# Side-chain edits in a minibinder against a Nocardioides anomalus flavoprotein

Target sequence: MRTRRHSLALLALPDDGLTRRLYALLFEPYPGVRRLFAADVRPQAAMLRTAMQATLEHLGDRDWLSTALGALGAQHAAWGVTEPMYDAFEECMLAAMCELTGEGWTPALAEDWSATFGDVRDLMLAGAARVPPGDGPRA

Starting binder sequence: DKKRLIKILKELIEEYGKESPEIKENLENILKEVEKAPEGDEDIEEAAILAIALIISAYEFANQ

Here is the predicted structure of the unmutated complex.
Amino acid sequence: MRTRRHSLALLALPDDGLTRRLYALLFEPYPGVRRLFAADVRPQAAMLRTAMQATLEHLGDRDWLSTALGALGAQHAAWGVTEPMYDAFEECMLAAMCELTGEGWTPALAEDWSATFGDVRDLMLAGAARVPPGDGPRA
Amino acid sequence: DKKRLIKILKELIEEYGKESPEIKENLENILKEVEKAPEGDEDIEEAAILAIALIISAYEFANQ
Repeated sequence: MRTRRHSLALLALPDDGLTRRLYALLFEPYPGVRRLFAADVRPQAAMLRTAMQATLEHLGDRDWLSTALGALGAQHAAWGVTEPMYDAFEECMLAAMCELTGEGWTPALAEDWSATFGDVRDLMLAGAARVPPGDGPRA
Repeated sequence: DKKRLIKILKELIEEYGKESPEIKENLENILKEVEKAPEGDEDIEEAAILAIALIISAYEFANQ
């Protein structure tokens, strides 16, 4: 019986390795975009690491997460972000965590992280649903 | 739609570029790749949207 906070503390990563691996996996199917990050991924990795730390700090504060993620979800929908894109993010993040953790990666830890990513996804999609469907990248 | 995506990118570059030179550079690099891509290249459009979302989400959480 581990809490998500306890399992996340076991994975608290002080470096950029997780974020670098995440981006490598995430953009592997998209060769054109992969080249955008080939020379220097440090700025993107630093921003993502900071966002993960902020998410961990508010993990038990559902009202804060709902407000922040709902607004971001609405913006993402306007840009054309779709539900499969959230699924792709989760898949790649879990794979990167598994690779970097190695033998310490357990089914219970994977379930805790998947639940966390699912909560984030659901809160963002809830915010997107409050915006009329429409003209994200299209007029 | 490539034209719509380019418009979104230019608006984001102006909006977030005032706050962060790093975000401006990242978004400008995405814009260049979208502009160079063949018309109708849905793979680059979807990947660009995902990259925009990750960059802006990271920034917004960092500044909450």

The target was a flavoprotein from Nocardioides anomalus, possibly a single domain of it, and the site was largely helical and hydrophobic. The 64-residue binder laid its third helix against target residues including Tyr23, Phe27, Phe37, Met47, His76, Trp79 and Met85. Its first helix also reached target Trp79, and its second met target Leu36.

All structures and binding outcomes here were computed by a structure prediction model, and none was measured experimentally. Each step edited the template, meaning the best binder so far, and was compared with it.

## Step 1: Phenylalanine in place of Leu50

Phenylalanine in place of Leu50 was predicted to stabilize the complex and was carried forward. From the third helix, leucine had touched target Leu26, Phe27 and Met85. The ring kept these partners and added target Ala88 and Phe89, suggesting that it filled a hydrophobic pocket more completely. Elsewhere, binder Glu33 gained contact with target Val33, and binder Ile44 with target Tyr30.

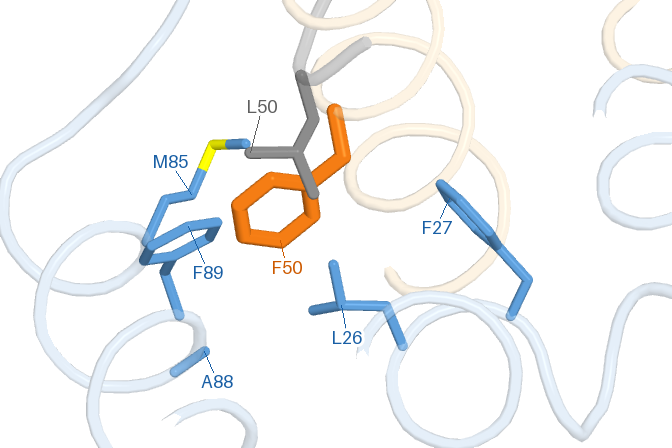
Phenylalanine (orange) in place of Leu50 (gray), with target Leu26, Phe27, Met85, Ala88 and Phe89 (blue). The close-ups each come from a single predicted structure, whose polar contacts are dashed; the text counts only contacts that most of the models share.

## Step 2: Isoleucine in place of Ala47

Isoleucine in place of Ala47 left predicted stability about the same, so the template stood. This third-helix alanine lay against target Phe27 and Tyr30, and isoleucine also reached Val33. There appeared to be room for a larger nonpolar group, but little reward for it.

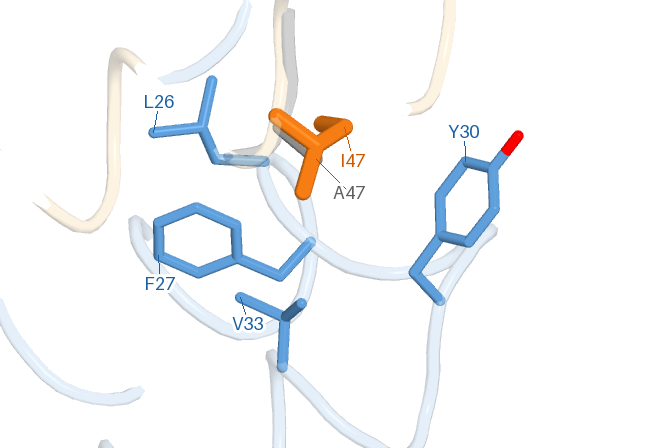
Isoleucine in place of Ala47, with target Leu26, Phe27, Tyr30 and Val33.

## Step 3: Aspartate in place of Ala53

With aspartate in place of Ala53, the design was expected to be a weaker binder and was set aside. Alanine, midway along the third helix, had rested against target Trp79, whereas aspartate hydrogen-bonded to target His76. That bond probably did not repay the cost of drawing a charged group out of water.

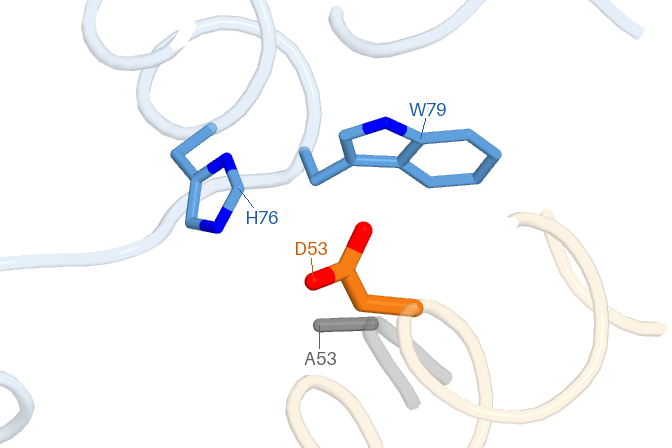
Aspartate in place of Ala53, with target His76 and Trp79.

## Step 4: Valine in place of Ile49

Valine in place of Ile49 was level with the template by the score and was not adopted. Both side chains reached from the third helix to target Gly80, Val81 and Met85, so isoleucine's extra carbon seemed dispensable.

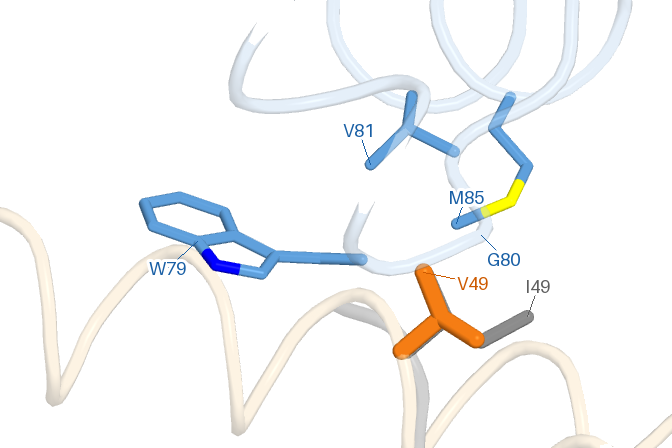
Valine in place of Ile49, with target Trp79, Gly80, Val81 and Met85.

## Step 5: Tyrosine in place of Arg4 and lysine in place of Asn29

Tyrosine in place of Arg4, together with lysine in place of Asn29, was superior by the score, and both entered the template. In the first helix, arginine had sat against the similarly charged target Arg138, while tyrosine only grazed target Ala78. In the second helix, position 29 touched target Leu36 before and after. Relief of charge repulsion was a plausible cause, although neither edit was tested alone.

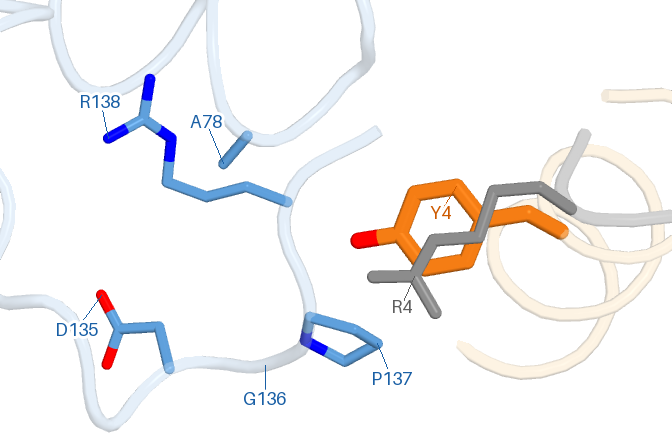
Tyrosine in place of Arg4, with target Ala78, Pro137 and Arg138.

## Step 6: Leucine in place of Ala58 and glutamine in place of Glu60

Leucine in place of Ala58 and glutamine in place of Glu60, both in the third helix, were together predicted to destabilize the complex and were dropped. Leucine kept alanine's contact with target Met47 and added Leu48. Glutamine hydrogen-bonded to target Gln75, where glutamate had lacked a consistent partner. However, binder Leu54 parted from target Phe37, hinting that the helix was less well seated.

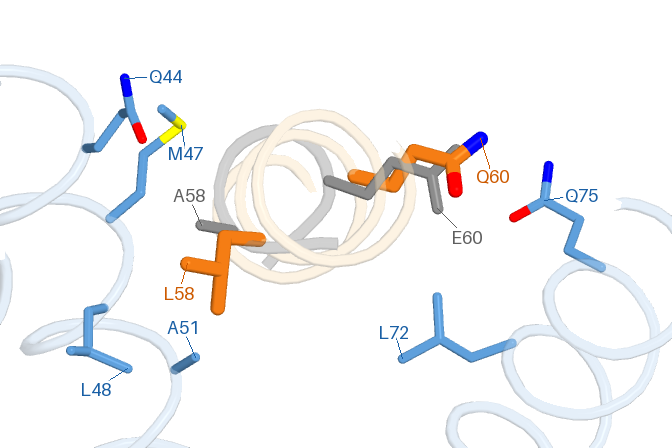
Leucine in place of Ala58 and glutamine in place of Glu60, with target Met47, Leu48 and Gln75, and the old binder overlaid on the new pose.

## Step 7: Threonine in place of Ile49

Threonine in place of Ile49 was inferior by the score and was not kept. It still touched target Gly80, Val81 and Met85, so the contacts alone did not explain the decline. Because the similarly sized valine had been tolerated, the likely liability was a hydroxyl group on a nonpolar patch.

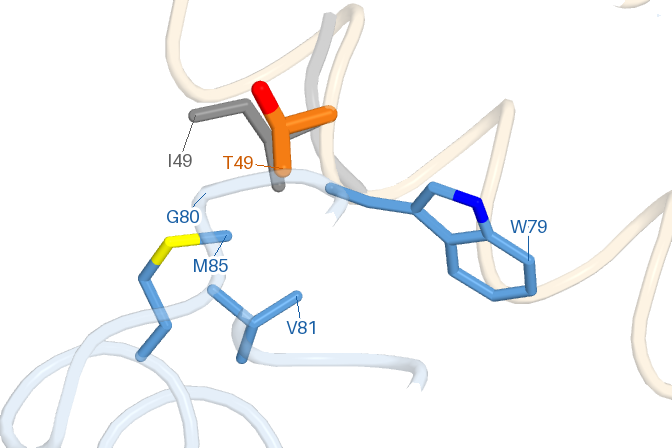
Threonine in place of Ile49, with target Trp79, Gly80, Val81 and Met85.

## Step 8: Glutamine in place of Glu60

Alone, glutamine in place of Glu60 made no appreciable difference to predicted stability and was not retained. The previously unengaged position again formed a hydrogen bond to target Gln75, apparently worth little. This pointed to binder Leu58 as the probable source of the loss in step 6.

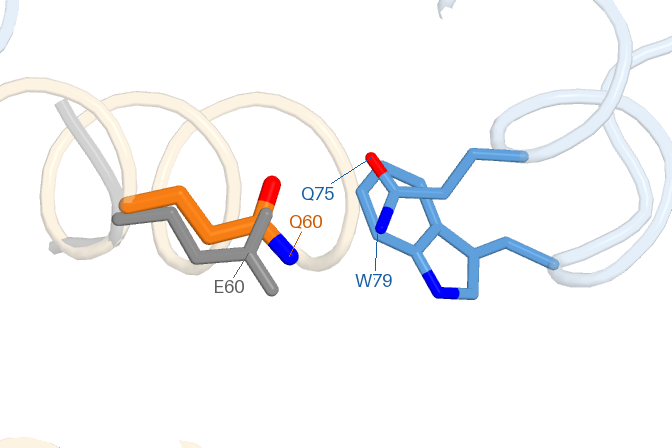
Glutamine in place of Glu60, with target Gln75 and Trp79.

## Step 9: Tyrosine in place of Glu46 and asparagine in place of Phe61

Tyrosine in place of Glu46 and asparagine in place of Phe61 were expected to make a weaker binder, and the template stood. The edits lay toward opposite ends of the third helix. Glutamate had touched target Met85, but tyrosine met target Gln44, Met47 and Leu48. Asparagine hydrogen-bonded to target Tyr30, whereas phenylalanine had held no lasting contact. These new partners reflected a different docking arrangement, for which neither edit could be singled out.

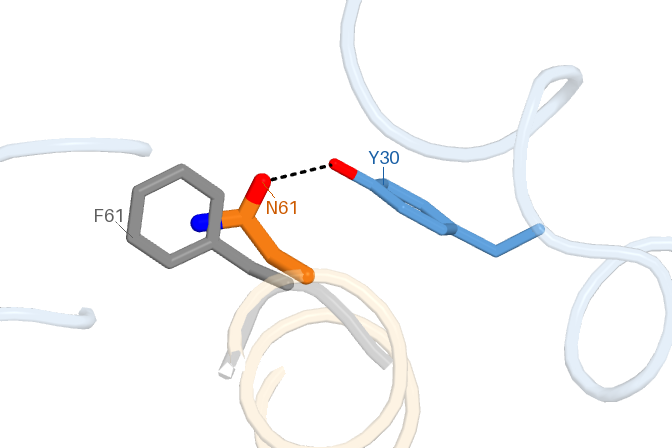
Asparagine in place of Phe61, with target Tyr30, and the old binder overlaid on the new pose.

## Step 10: Threonine in place of Ile56

Threonine in place of Ile56 was predicted to destabilize the complex and was discarded. This third-helix position still touched target Trp79, but binder Leu54 lost target Phe37. A smaller, more polar side chain presumably covered the indole ring less effectively.

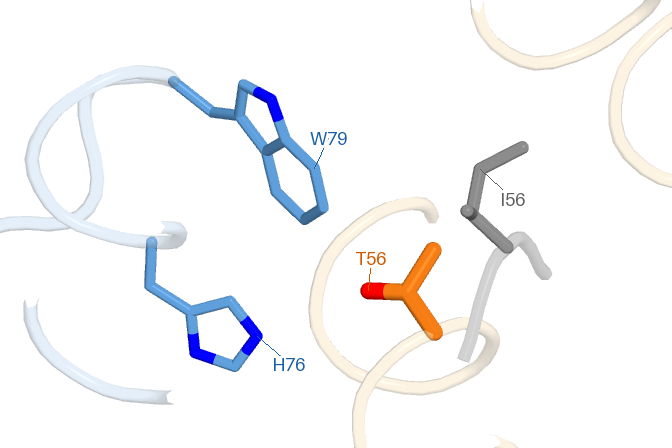
Threonine in place of Ile56, with target His76 and Trp79.

## Step 11: Tryptophan in place of Ile55

Tryptophan in place of Ile55 proved inferior by the score and went no further. It preserved isoleucine's contact with target Phe37 and extended to target Gln44, while neighbouring binder Leu54 separated from Phe37. The bulky ring may have crowded this stretch of the third helix.

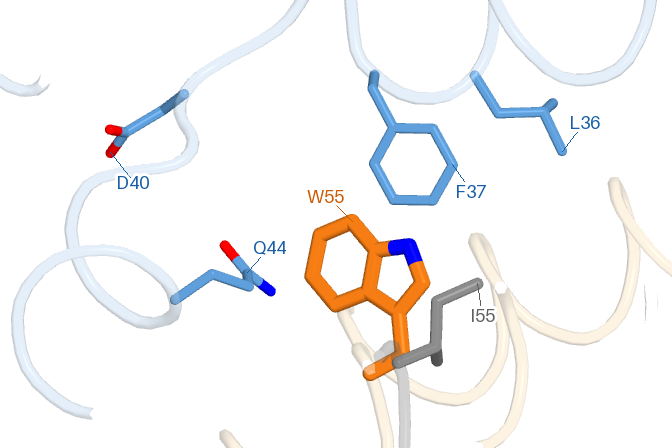
Tryptophan in place of Ile55, with target Leu36, Phe37, Asp40 and Gln44.

## Step 12: Glutamine in place of Ala53

Glutamine in place of Ala53 was expected to weaken binding, leaving the template unchanged. Alanine had nestled against target His76 and Trp79. With glutamine the binder docked differently, and the side chain hydrogen-bonded to target Tyr23 and touched Phe89. As with aspartate, a larger polar group seemed to fit poorly, though size and polarity could not be separated.

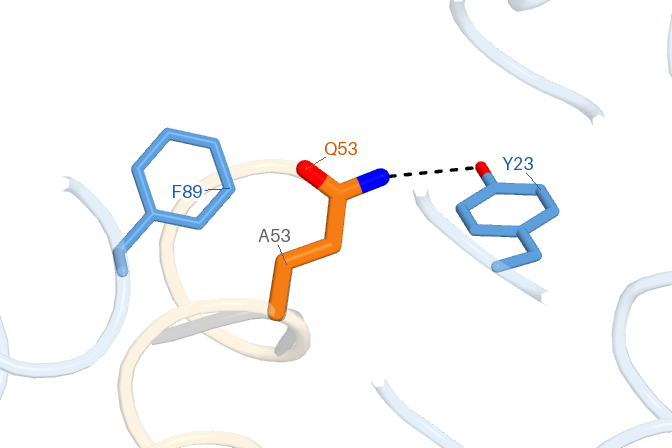
Glutamine in place of Ala53, with target Tyr23 and Phe89, and the old binder overlaid on the new pose.

## Step 13: Phenylalanine in place of Leu12 and isoleucine in place of Asp43

Phenylalanine in place of Leu12 and isoleucine in place of Asp43 were predicted to destabilize the complex greatly and were rejected. Leucine in the first helix had touched target Trp79, but the binder repositioned and phenylalanine met target Gly32, Arg35 and Leu36. Position 43, in the third helix, had no regular partner in either design. A disturbed fit at target Trp79 was one possible cause, and the loss of an aspartate, often favorable near a helix start, was another.

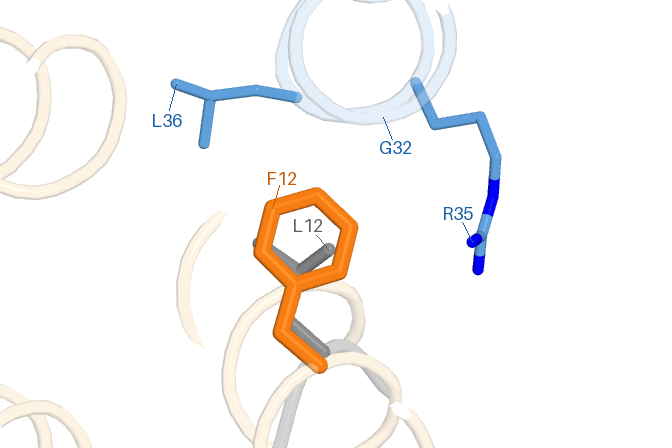
Phenylalanine in place of Leu12, with target Gly32, Arg35 and Leu36, and the old binder overlaid on the new pose.

## Step 14: Methionine in place of Ile44 and glutamine in place of Glu60

With methionine in place of Ile44 and glutamine in place of Glu60, expected binding was essentially unchanged, and neither was kept. Neither original third-helix residue had engaged the target consistently in this template. Methionine lay against target Tyr30 with a backbone hydrogen bond, and glutamine brushed target Gln75 and Trp79. The added contacts brought no evident benefit.

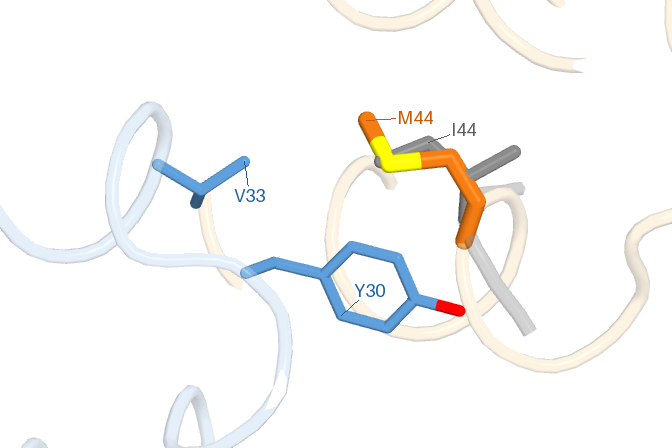
Methionine in place of Ile44, with target Tyr30 and Val33.

## Step 15: Methionine in place of Glu33 and alanine in place of Leu54

Methionine in place of Glu33, combined with alanine in place of Leu54, was far inferior by the score and was abandoned. Glu33 in the second helix had lacked a persistent partner, whereas Leu54 had touched target Leu26 and Phe37. The variant could not be placed reliably on the target, so its contacts were unknown. Shortening leucine may have hollowed out the interface, but the edits were not tested separately.

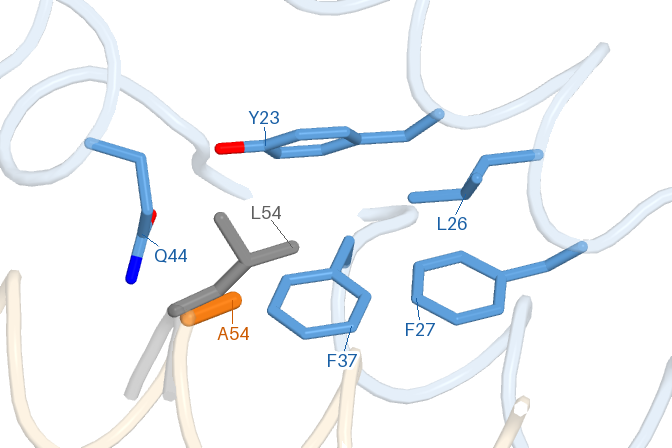
Alanine in place of Leu54, overlaid on the earlier design's pose, with target Tyr23, Leu26, Phe27, Phe37 and Gln44.

## Step 16: Methionine in place of Ala58

Methionine in place of Ala58 was predicted to destabilize the complex and was not adopted. Like leucine, it kept target Met47 and added Leu48, while binder Leu54 lost target Phe37. The repeated pattern suggested that a long side chain here propped the helix away from the site.

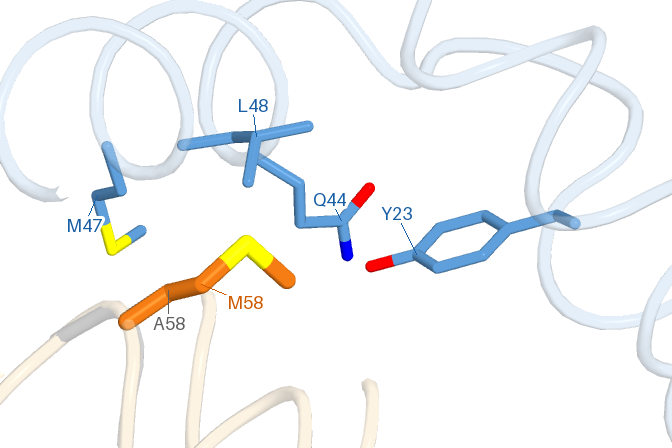
Methionine in place of Ala58, with target Gln44, Met47 and Leu48, and the old binder overlaid on the new pose.

## Step 17: Glutamine in place of Leu54

With glutamine in place of Leu54, the design was expected to be a much stronger binder and became the template. Leucine had offered nonpolar contact to target Leu26 and Phe37. Glutamine retained Phe37, lay against and hydrogen-bonded to target Tyr23, and made a backbone hydrogen bond with target Gln44. Its amide probably satisfied polar groups within this otherwise hydrophobic region, which leucine could not do.

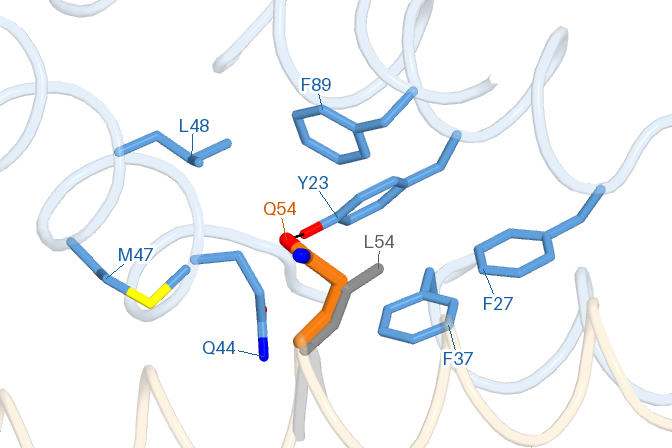
Glutamine in place of Leu54, with target Tyr23, Phe27, Phe37 and Gln44.

## The resulting design and the target's preferences

The best design carried Tyr4, Lys29, Phe50 and Gln54. It was far superior to the start by the score, and its interface was predicted with confidence.

Final binder sequence: DKKYLIKILKELIEEYGKESPEIKENLEKILKEVEKAPEGDEDIEEAAIFAIAQIISAYEFANQ

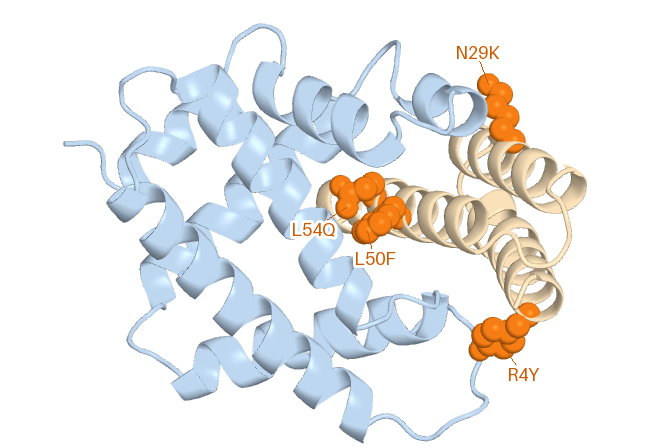
The final complex, with the target pale blue, the binder pale orange and side chains differing from the start as orange spheres.

The predictions favored an interface carried by the binder's third helix. Position 50 suited an aromatic ring among target Leu26, Phe27, Met85 and Phe89, and position 54 an amide able to reach target Tyr23 and Gln44. Nonpolar side chains were preferred at 49, against target Val81 and Met85, and at 56, against target Trp79. Alanine fared best among the residues tried at 53 and 58. Target Arg138 ended up in salt bridges with binder Glu19 and Glu60, consistent with keeping positive charge away from it.

The predictions disfavored added bulk at binder positions 55 and 58, larger polar residues at 53, and threonine at 49 or 56. Several inferior designs lost the contact between binder position 54 and target Phe37, so preserving it appeared more useful than simply adding contacts elsewhere.